Designing a helical binder for an acidic cupin surface

How does a small helical protein grip a surface made largely of beta strands, where carboxylates lie among hydrophobic side chains? Covering the greasy parts can pay, but any charge that loses its water needs a new partner. That was the problem posed by this target, an (S)-ureidoglycine aminohydrolase cupin domain-containing protein from Actinomycetes.

The target sequence was: MSDRLLSPDVLAHDLAPLTTLGDAEVGLWGMEPGVDHDTEADEVFVVLAGRGTVEFEDGEVVDLAPGVAVRLRAGERTTWTVTERLRKVYVAR

The starting minibinder, 84 residues long, was: SEEEIRKNYKEVMLMKKILKEIVKRSDSPKAEEIKEEIENLMEWLKKNPGKPAVIHFYRKSVKSLARREGFDVEEFMKLVEEAQ

Predicted starting complex, target first:
């Protein structure tokens, strides 16, 4: 409807692109409890809800909780462990 | 590169098949919302061909949806391929 309103409630949706900003995509992504392995895009995200960890190839582990912001670089291999349904907003290219 | 474009196209087509199978097998009382989510993702991919972030999050979103609906993603992908 309105080009300014991207979402009336970002916590009601968790698998939705929102908008393109320059070369970057802004969107919502989430994951139910479980473990996934990914190769990442160039990204910044902020956790909106949930709990878990993301582990990097060098062994670094980042705890995920509401308010945590993380920078991912294209090509990084990660292991995501989600213990409480995770929802995040991302900016990625 | 031409090779990278071909690999991305095949992966996209596989993911589209997986999304259709998720909708077909879903017994969620929110099947209409799931269908809308899938259609939105497919439209996004169509409007943004070849963009790495779009392909990346399309794939991640398909996996998350399969998990939300109770499918093991790898087993689900095998079932979709075998049903073809």
């Amino acid at each position: 409807m309105s080009d300014r309103l991207l979402s009336p409630d970002v916590l009601a949706h968790d698998l939705a692109p929102l908008t393109t900003l320059g070369d970057a995509e802004v969107g919502l992504w989430g994951m139910e409890p479980g473990v996934d392995h990914d190769t990442e895009a160039d990204e910044v995200f902020v956790v909106l809800a949930g709990r878990g960890t993301v582990e990097f190839e060098d062994g670094e582990v980042v705890d995920l909780a509401p308010g945590v912001a993380v920078r991912l670089r294209a090509g990084e291999r990660t292991t995501w462990t989600v213990t409480e349904r995770l929802r995040k907003v991302y900016v990625a290219r | 590169s031409e090779e990278e474009i071909r690999k991305n196209y095949k992966e996209v087509m596989l993911m589209k098949k997986i999304l259709k199978e998720i909708v077909k097998r879903s017994d969620s009382p929110k099947a209409e919302e799931i269908k809308e989510e899938i259609e939105n993702l497919m439209e996004w991919l169509k409007k943004n061909p070849g963009k790495p972030a779009v392909i990346h999050f399309y794939r991640k979103s398909v996996k998350s949806l399969a998990r939300r609906e109770g499918f093991d993603v790898e087993e689900f992908m095998k079932l979709v391929e075998e049903a073809q």

All structures and outcomes here came from computational prediction, and real binding may differ. Each step altered the parent, meaning the best design so far. Changes were always in the binder, and residues with three-letter names belong to the target unless I say otherwise.

The first step changed asparagine 48 to serine in a loop, with valine 54 to isoleucine, lysine 60 to glutamate and lysine 63 to glutamate in helix 3. The predicted verdict was a large loss. No reliable pose emerged. Both lysines had formed salt bridges with Asp38, and position 60 also with Glu40, so reversing their charges probably turned attraction into repulsion.

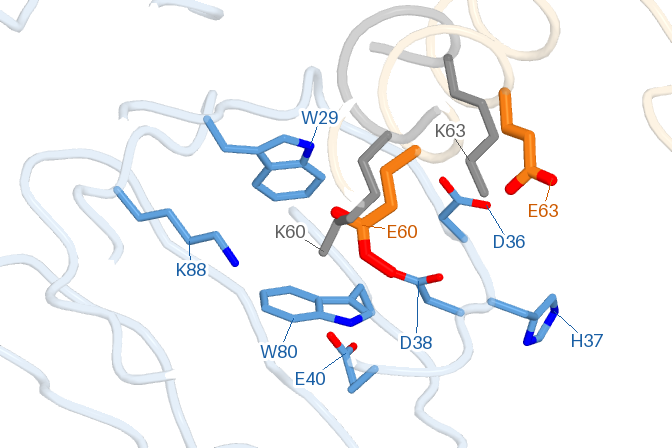
Lysines 60 and 63 to glutamate near Asp38 and Glu40, with old side chains gray, new ones orange and target residues blue. Only one of the repeated predictions is pictured each time, with dashes for its possible hydrogen bonds; a bond that most other predictions lack is treated as absent in the text.

Next came phenylalanine 57 to tyrosine in helix 3 and valine 73 to glutamate in helix 4. Modelled with the target, this variant seemed a stronger binder. The ring kept its packing, including Trp29, Tyr90 and Ala92, while its new hydroxyl allowed hydrogen bonds to Glu43 and Lys88. Position 73, previously without steady contact, now hydrogen-bonded to His37 and its backbone, despite the like charge of Asp36 nearby. Either change may have helped, and both were carried forward.

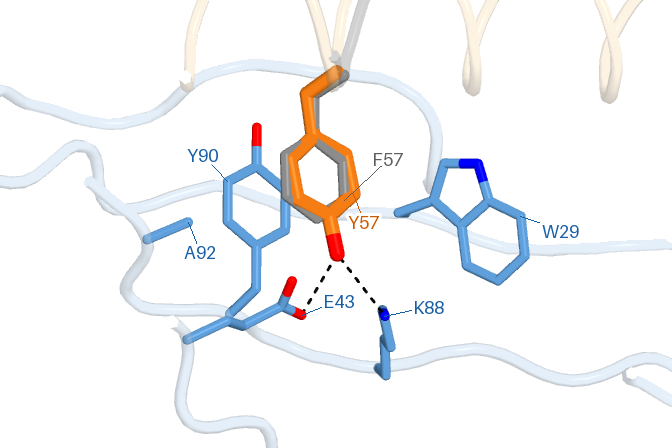
Phenylalanine 57 to tyrosine among Trp29, Glu43, Lys88 and Tyr90.

The expected consequence of asparagine 40 to tryptophan in helix 2, with arginine 68 to tyrosine in helix 3, was greatly weakened binding. The complex could not be placed with confidence. Position 40 had made no steady contact, but the arginine had paired with Asp14, a charge interaction that tyrosine could not supply.

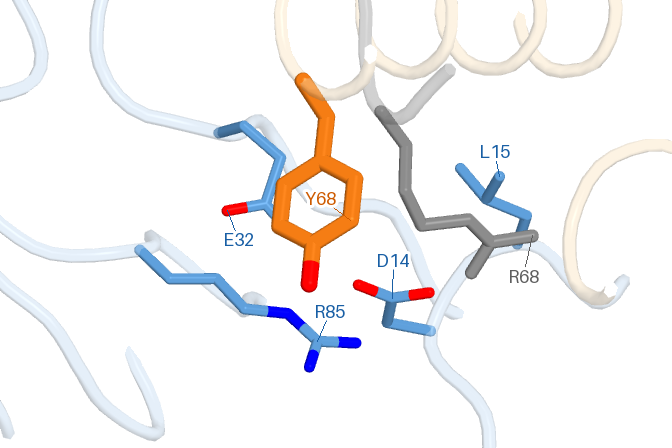
Arginine 68 to tyrosine near Asp14 and Glu32, laid onto the parent's pose.

Once lysine 60 to asparagine and serine 64 to alanine were introduced in helix 3, predicted binding became much weaker. Asparagine reduced the Asp38 salt bridge to a hydrogen bond. Alanine touched Leu15 but lacked the hydroxyl that had bonded to the Gly30 backbone. Both polar losses plausibly mattered.

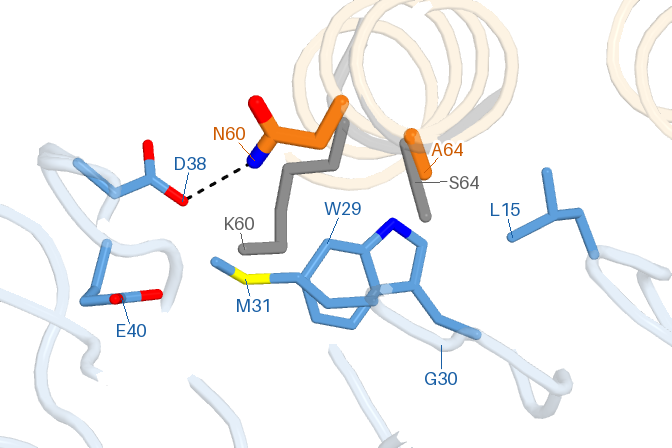
Lysine 60 to asparagine and serine 64 to alanine beside Leu15, Gly30 and Asp38.

After valine 54 to arginine and tyrosine 57 to alanine, computed binding was far weaker, with no dependable pose. Alanine removed the ring's packing and hydrogen bonds, and an arginine where valine had touched Glu25 apparently could not compensate.

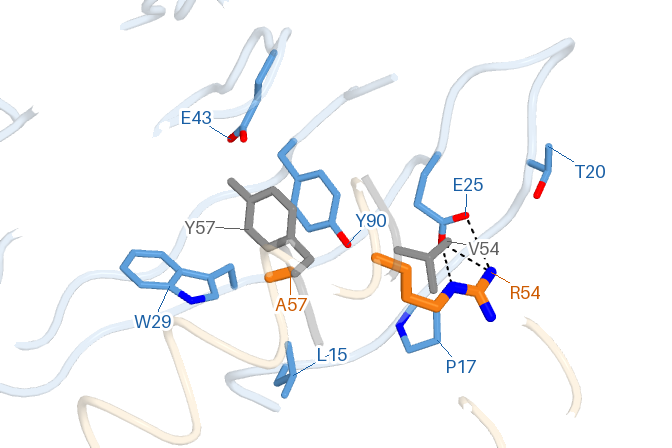
Valine 54 to arginine and tyrosine 57 to alanine near Glu25, Trp29 and Tyr90.

For glutamate 37 to isoleucine in helix 2, with serine 61 to threonine in helix 3, the prediction was a gain. The glutamate had sat near Asp14, whereas isoleucine just grazed Leu15. Threonine rested on Leu15 as serine had. Relief of charge repulsion was a likely explanation, though untested alone. This became the parent.

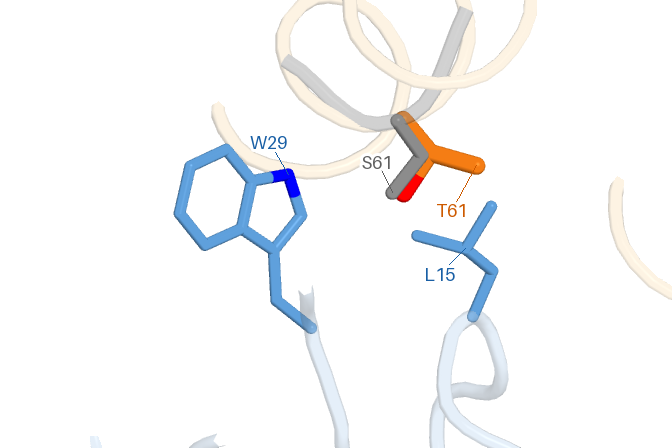
Serine 61 to threonine beside Leu15 and Trp29.

The variant with leucine 41 to asparagine in helix 2 and alanine 53 to isoleucine in helix 3 seemed no different in modelled binding. Asparagine exchanged packing on Pro17 for a hydrogen bond to the Leu15 backbone, and isoleucine added Glu25 to its contacts with Ala92 and Arg93. Meanwhile, the binder's His56 slipped off Glu40 and Ala41. These effects perhaps cancelled, and the parent stayed.

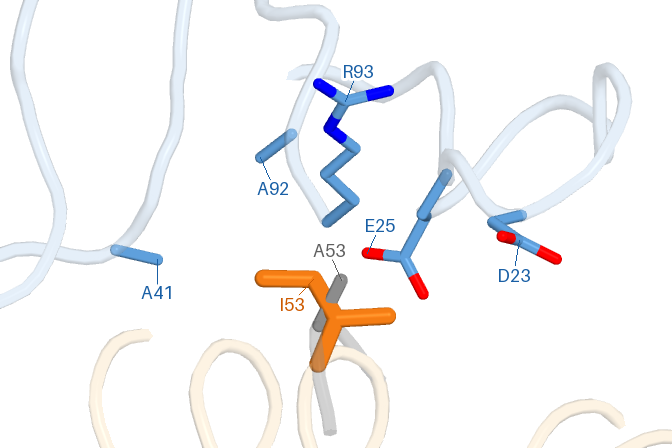
Alanine 53 to isoleucine near Glu25, Ala92 and Arg93.

Changing lysine 63 to arginine and arginine 67 to histidine, both in helix 3, weakened predicted binding. The original arginine had lain along Met31, Glu32 and Gly34, bonded to the Val35 backbone and paired with Asp36. The shorter histidine held none of these, and a new salt bridge from position 63 to Asp36 apparently fell short of replacing them.

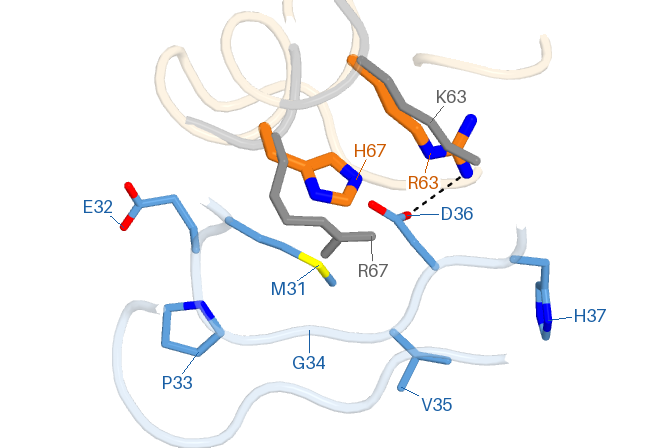
Lysine 63 to arginine and arginine 67 to histidine near Met31, Val35 and Asp36.

With asparagine 48 to tyrosine, lysine 60 to tyrosine, lysine 63 to tyrosine and leucine 65 to tryptophan, the design became a far weaker binder in the model. It found no convincing pose. Aromatic rings removed positive charge beside Asp36 and Asp38, and tryptophan may have crowded Leu15, where the leucine had packed.

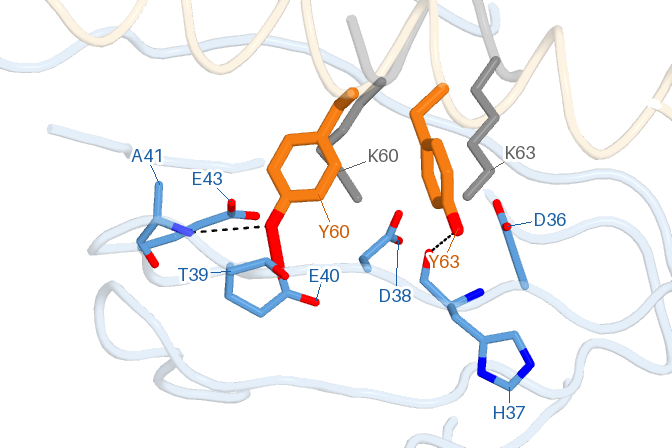
Lysines 60 and 63 to tyrosine near Asp36, Asp38 and Glu40.

Binding after asparagine 48 to glutamine, valine 54 to asparagine, serine 64 to phenylalanine and arginine 67 to methionine was predicted to be much weaker. Without a trustworthy pose, I can only infer that losing the serine's bond to Gly30 and the arginine's polar network contributed.

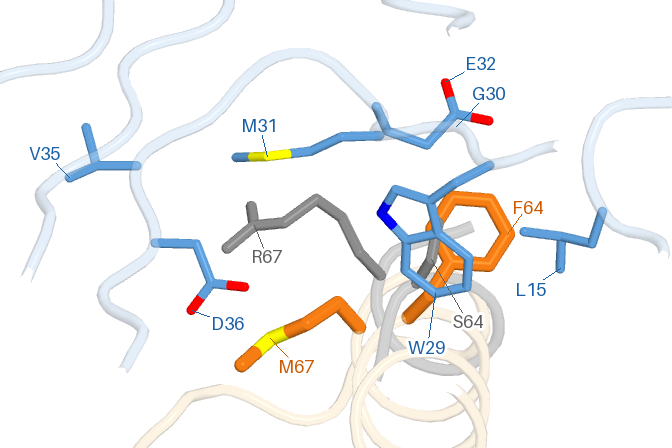
Serine 64 to phenylalanine and arginine 67 to methionine near Gly30 and Asp36.

Then came arginine 67 to lysine and glutamate 73 to lysine, and the computed verdict was a heavy loss. Lysine at 67 retained only packing on Glu32, while lysine at 73 gave up the hydrogen bonds to His37. Adding positive charge near an acidic patch was seemingly no substitute for hydrogen-bond geometry.

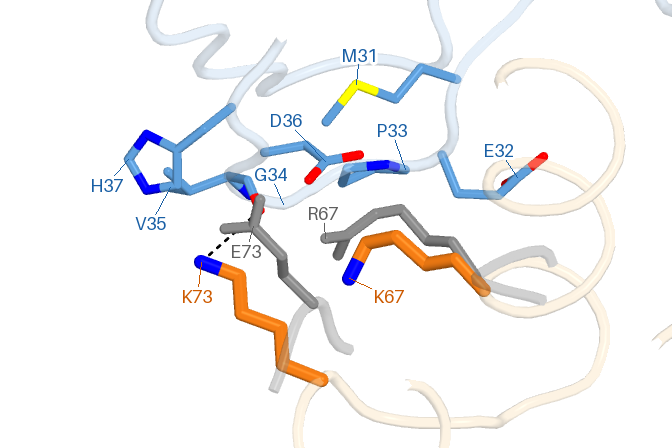
Arginine 67 and glutamate 73 to lysine near Glu32, Asp36 and His37.

A variant combining valine 54 to alanine, tyrosine 57 to glutamine, lysine 60 to arginine and arginine 67 to methionine looked much weaker when modelled. The pose shifted. Glutamine still bonded to Glu43, and the new arginine paired with Asp38 and Glu40, but methionine made no lasting contact. The vacancy at 67 may have outweighed those interactions.

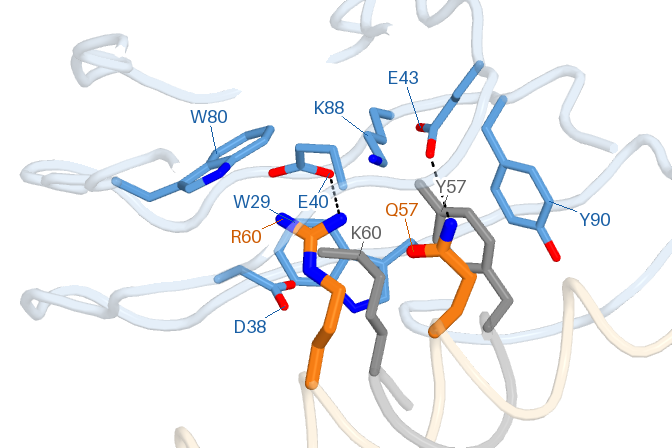
Tyrosine 57 to glutamine and lysine 60 to arginine near Trp29, Asp38 and Glu43.

Leucine 65 to methionine with arginine 68 to alanine sharply weakened expected binding. Methionine still packed on Leu15, but alanine surrendered salt bridges to Asp14 and Glu32, making the arginine's removal the likelier cause.

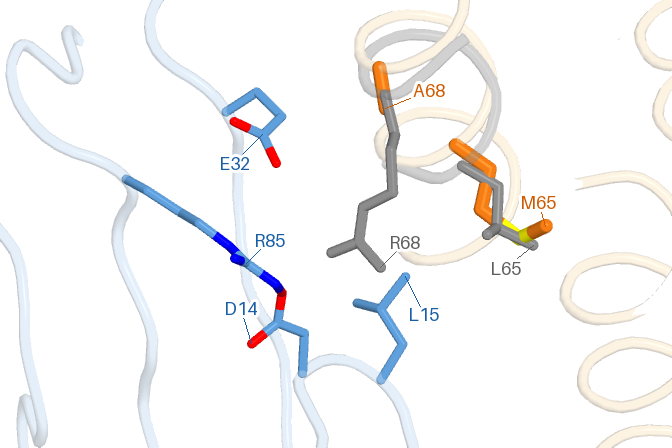
Leucine 65 to methionine and arginine 68 to alanine near Asp14, Leu15 and Glu32.

Once lysine 63 to arginine and serine 64 to valine were introduced, modelled binding became far weaker. Arginine again paired with Asp36. Valine packed on Leu15 and Trp29 but could not hydrogen-bond to Gly30, and the binder's Arg67 lost its packing on Met31 and Glu32. The branched side chain may have displaced the helix locally.

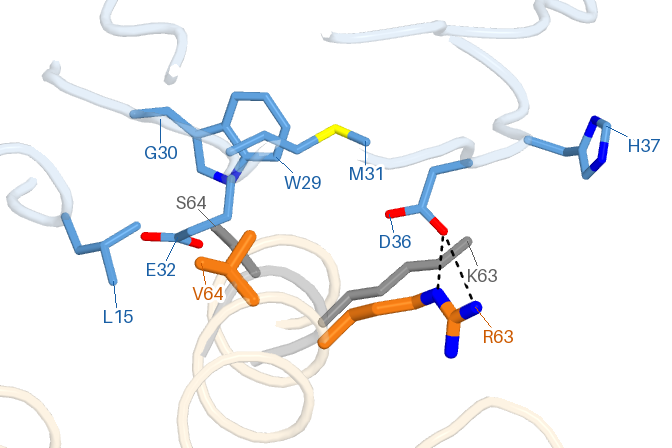
Lysine 63 to arginine and serine 64 to valine near Trp29, Gly30 and Asp36.

After leucine 41 to asparagine, alanine 53 to isoleucine, tyrosine 57 to lysine and tyrosine 58 to phenylalanine, predicted binding was stronger. Lysine gave up some of the ring's packing but lay against Glu25 and Tyr90 and formed a salt bridge with Glu43, despite nearby Lys88. The binder's Lys60 and Lys63 gained salt bridges to Glu40 and Asp38, respectively. The first two changes had been neutral as a pair, and position 58 made no steady contact, so the new lysine was a plausible, unproven contributor. All four were kept.

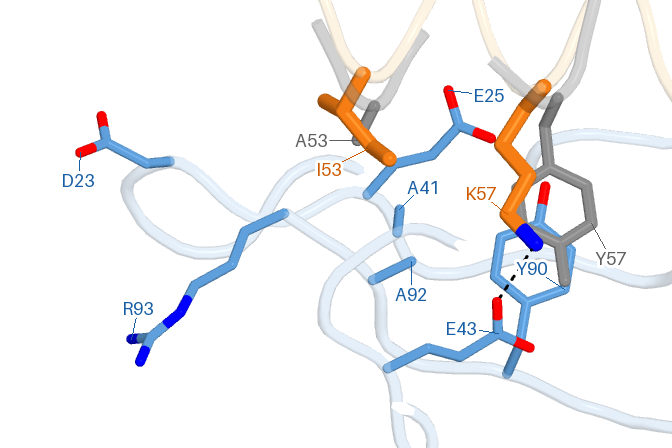
Tyrosine 57 to lysine and alanine 53 to isoleucine near Glu25, Glu43 and Tyr90.

For isoleucine 53 to aspartate, valine 54 to isoleucine, lysine 60 to methionine and arginine 67 to methionine, the prediction was a large loss. No credible pose remained. The methionines could not preserve salt bridges to Glu40 and Asp36, and aspartate may have been repelled by Glu25.

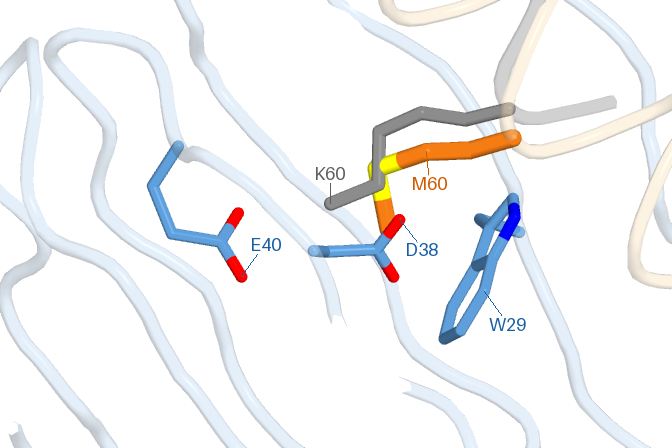
Lysine 60 to methionine near Trp29, Asp38 and Glu40, laid onto the parent's pose.

The variant with isoleucine 53 to alanine, lysine 57 to asparagine, threonine 61 to serine and glutamate 73 to valine seemed far weaker in the model. Alanine touched only Arg93, asparagine traded the Glu43 salt bridge for a hydrogen bond to Glu25, and valine let go of His37. The damage was probably shared.

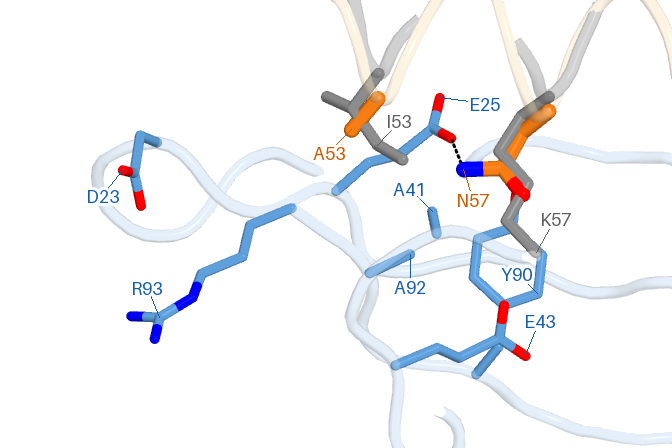
Lysine 57 to asparagine and isoleucine 53 to alanine near Glu25, Glu43 and Arg93.

The predicted consequence of isoleucine 37 to proline, isoleucine 53 to valine, serine 64 to tyrosine and arginine 67 to glutamate was much weaker binding. Valine kept the existing contacts, and tyrosine reached Met31 and the Glu32 backbone but lost the bond to Gly30. Glutamate set a negative charge beside Asp36, and proline may have disturbed helix 2.

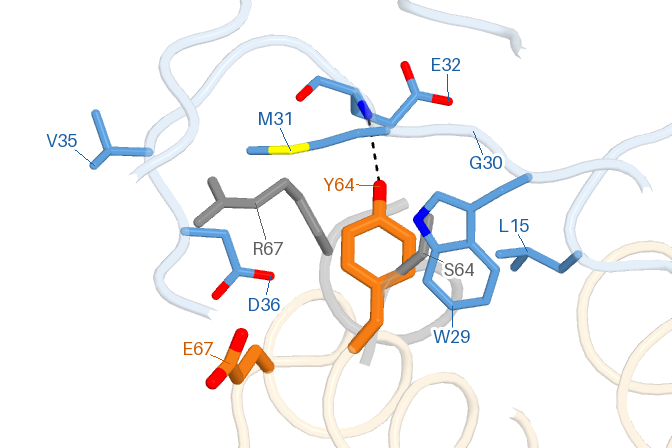
Serine 64 to tyrosine and arginine 67 to glutamate near Gly30, Met31 and Asp36.

The best design was therefore the one from step fifteen, predicted to bind far better than the start, with a confidently modelled interface.

Its sequence was: SEEEIRKNYKEVMLMKKILKEIVKRSDSPKAEEIKEIIENNMEWLKKNPGKPIVIHKFRKTVKSLARREGFDEEEFMKLVEEAQ

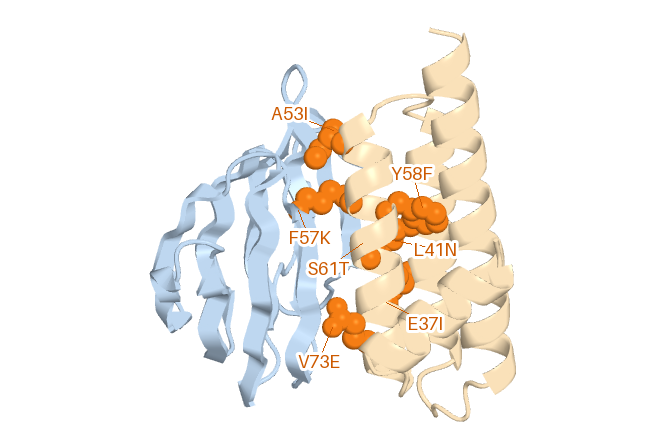
The final complex, target pale blue and binder pale orange, with side chains that differ from the start as orange spheres.

So what did this target want? Changes always came in groups, so individual preferences remained inferences. The predictions favored a positively charged helix 3, with lysines at 60 and 63 facing Glu40 and Asp38, arginine at 67 reaching Val35 and Asp36, and arginine at 68 pairing with Asp14 and Glu32. Position 57 suited tyrosine or lysine engaging Glu43, and position 64 a small serine bonded to Gly30. Glutamate at 73 supplied hydrogen bonds to His37. Around these, the binder's Ile37 and Leu65 covered Leu15, its Ile53 met Ala92, and its Trp44, never varied, lay across Pro17 to Thr20.

The predictions argued against neutralizing or reversing those positive charges, placing an acid at 37 near Asp14, or exchanging the serine at 64 for a hydrophobic or bulky residue. Every variant that replaced the arginine at 67 was predicted to bind less well, even when lysine preserved its charge.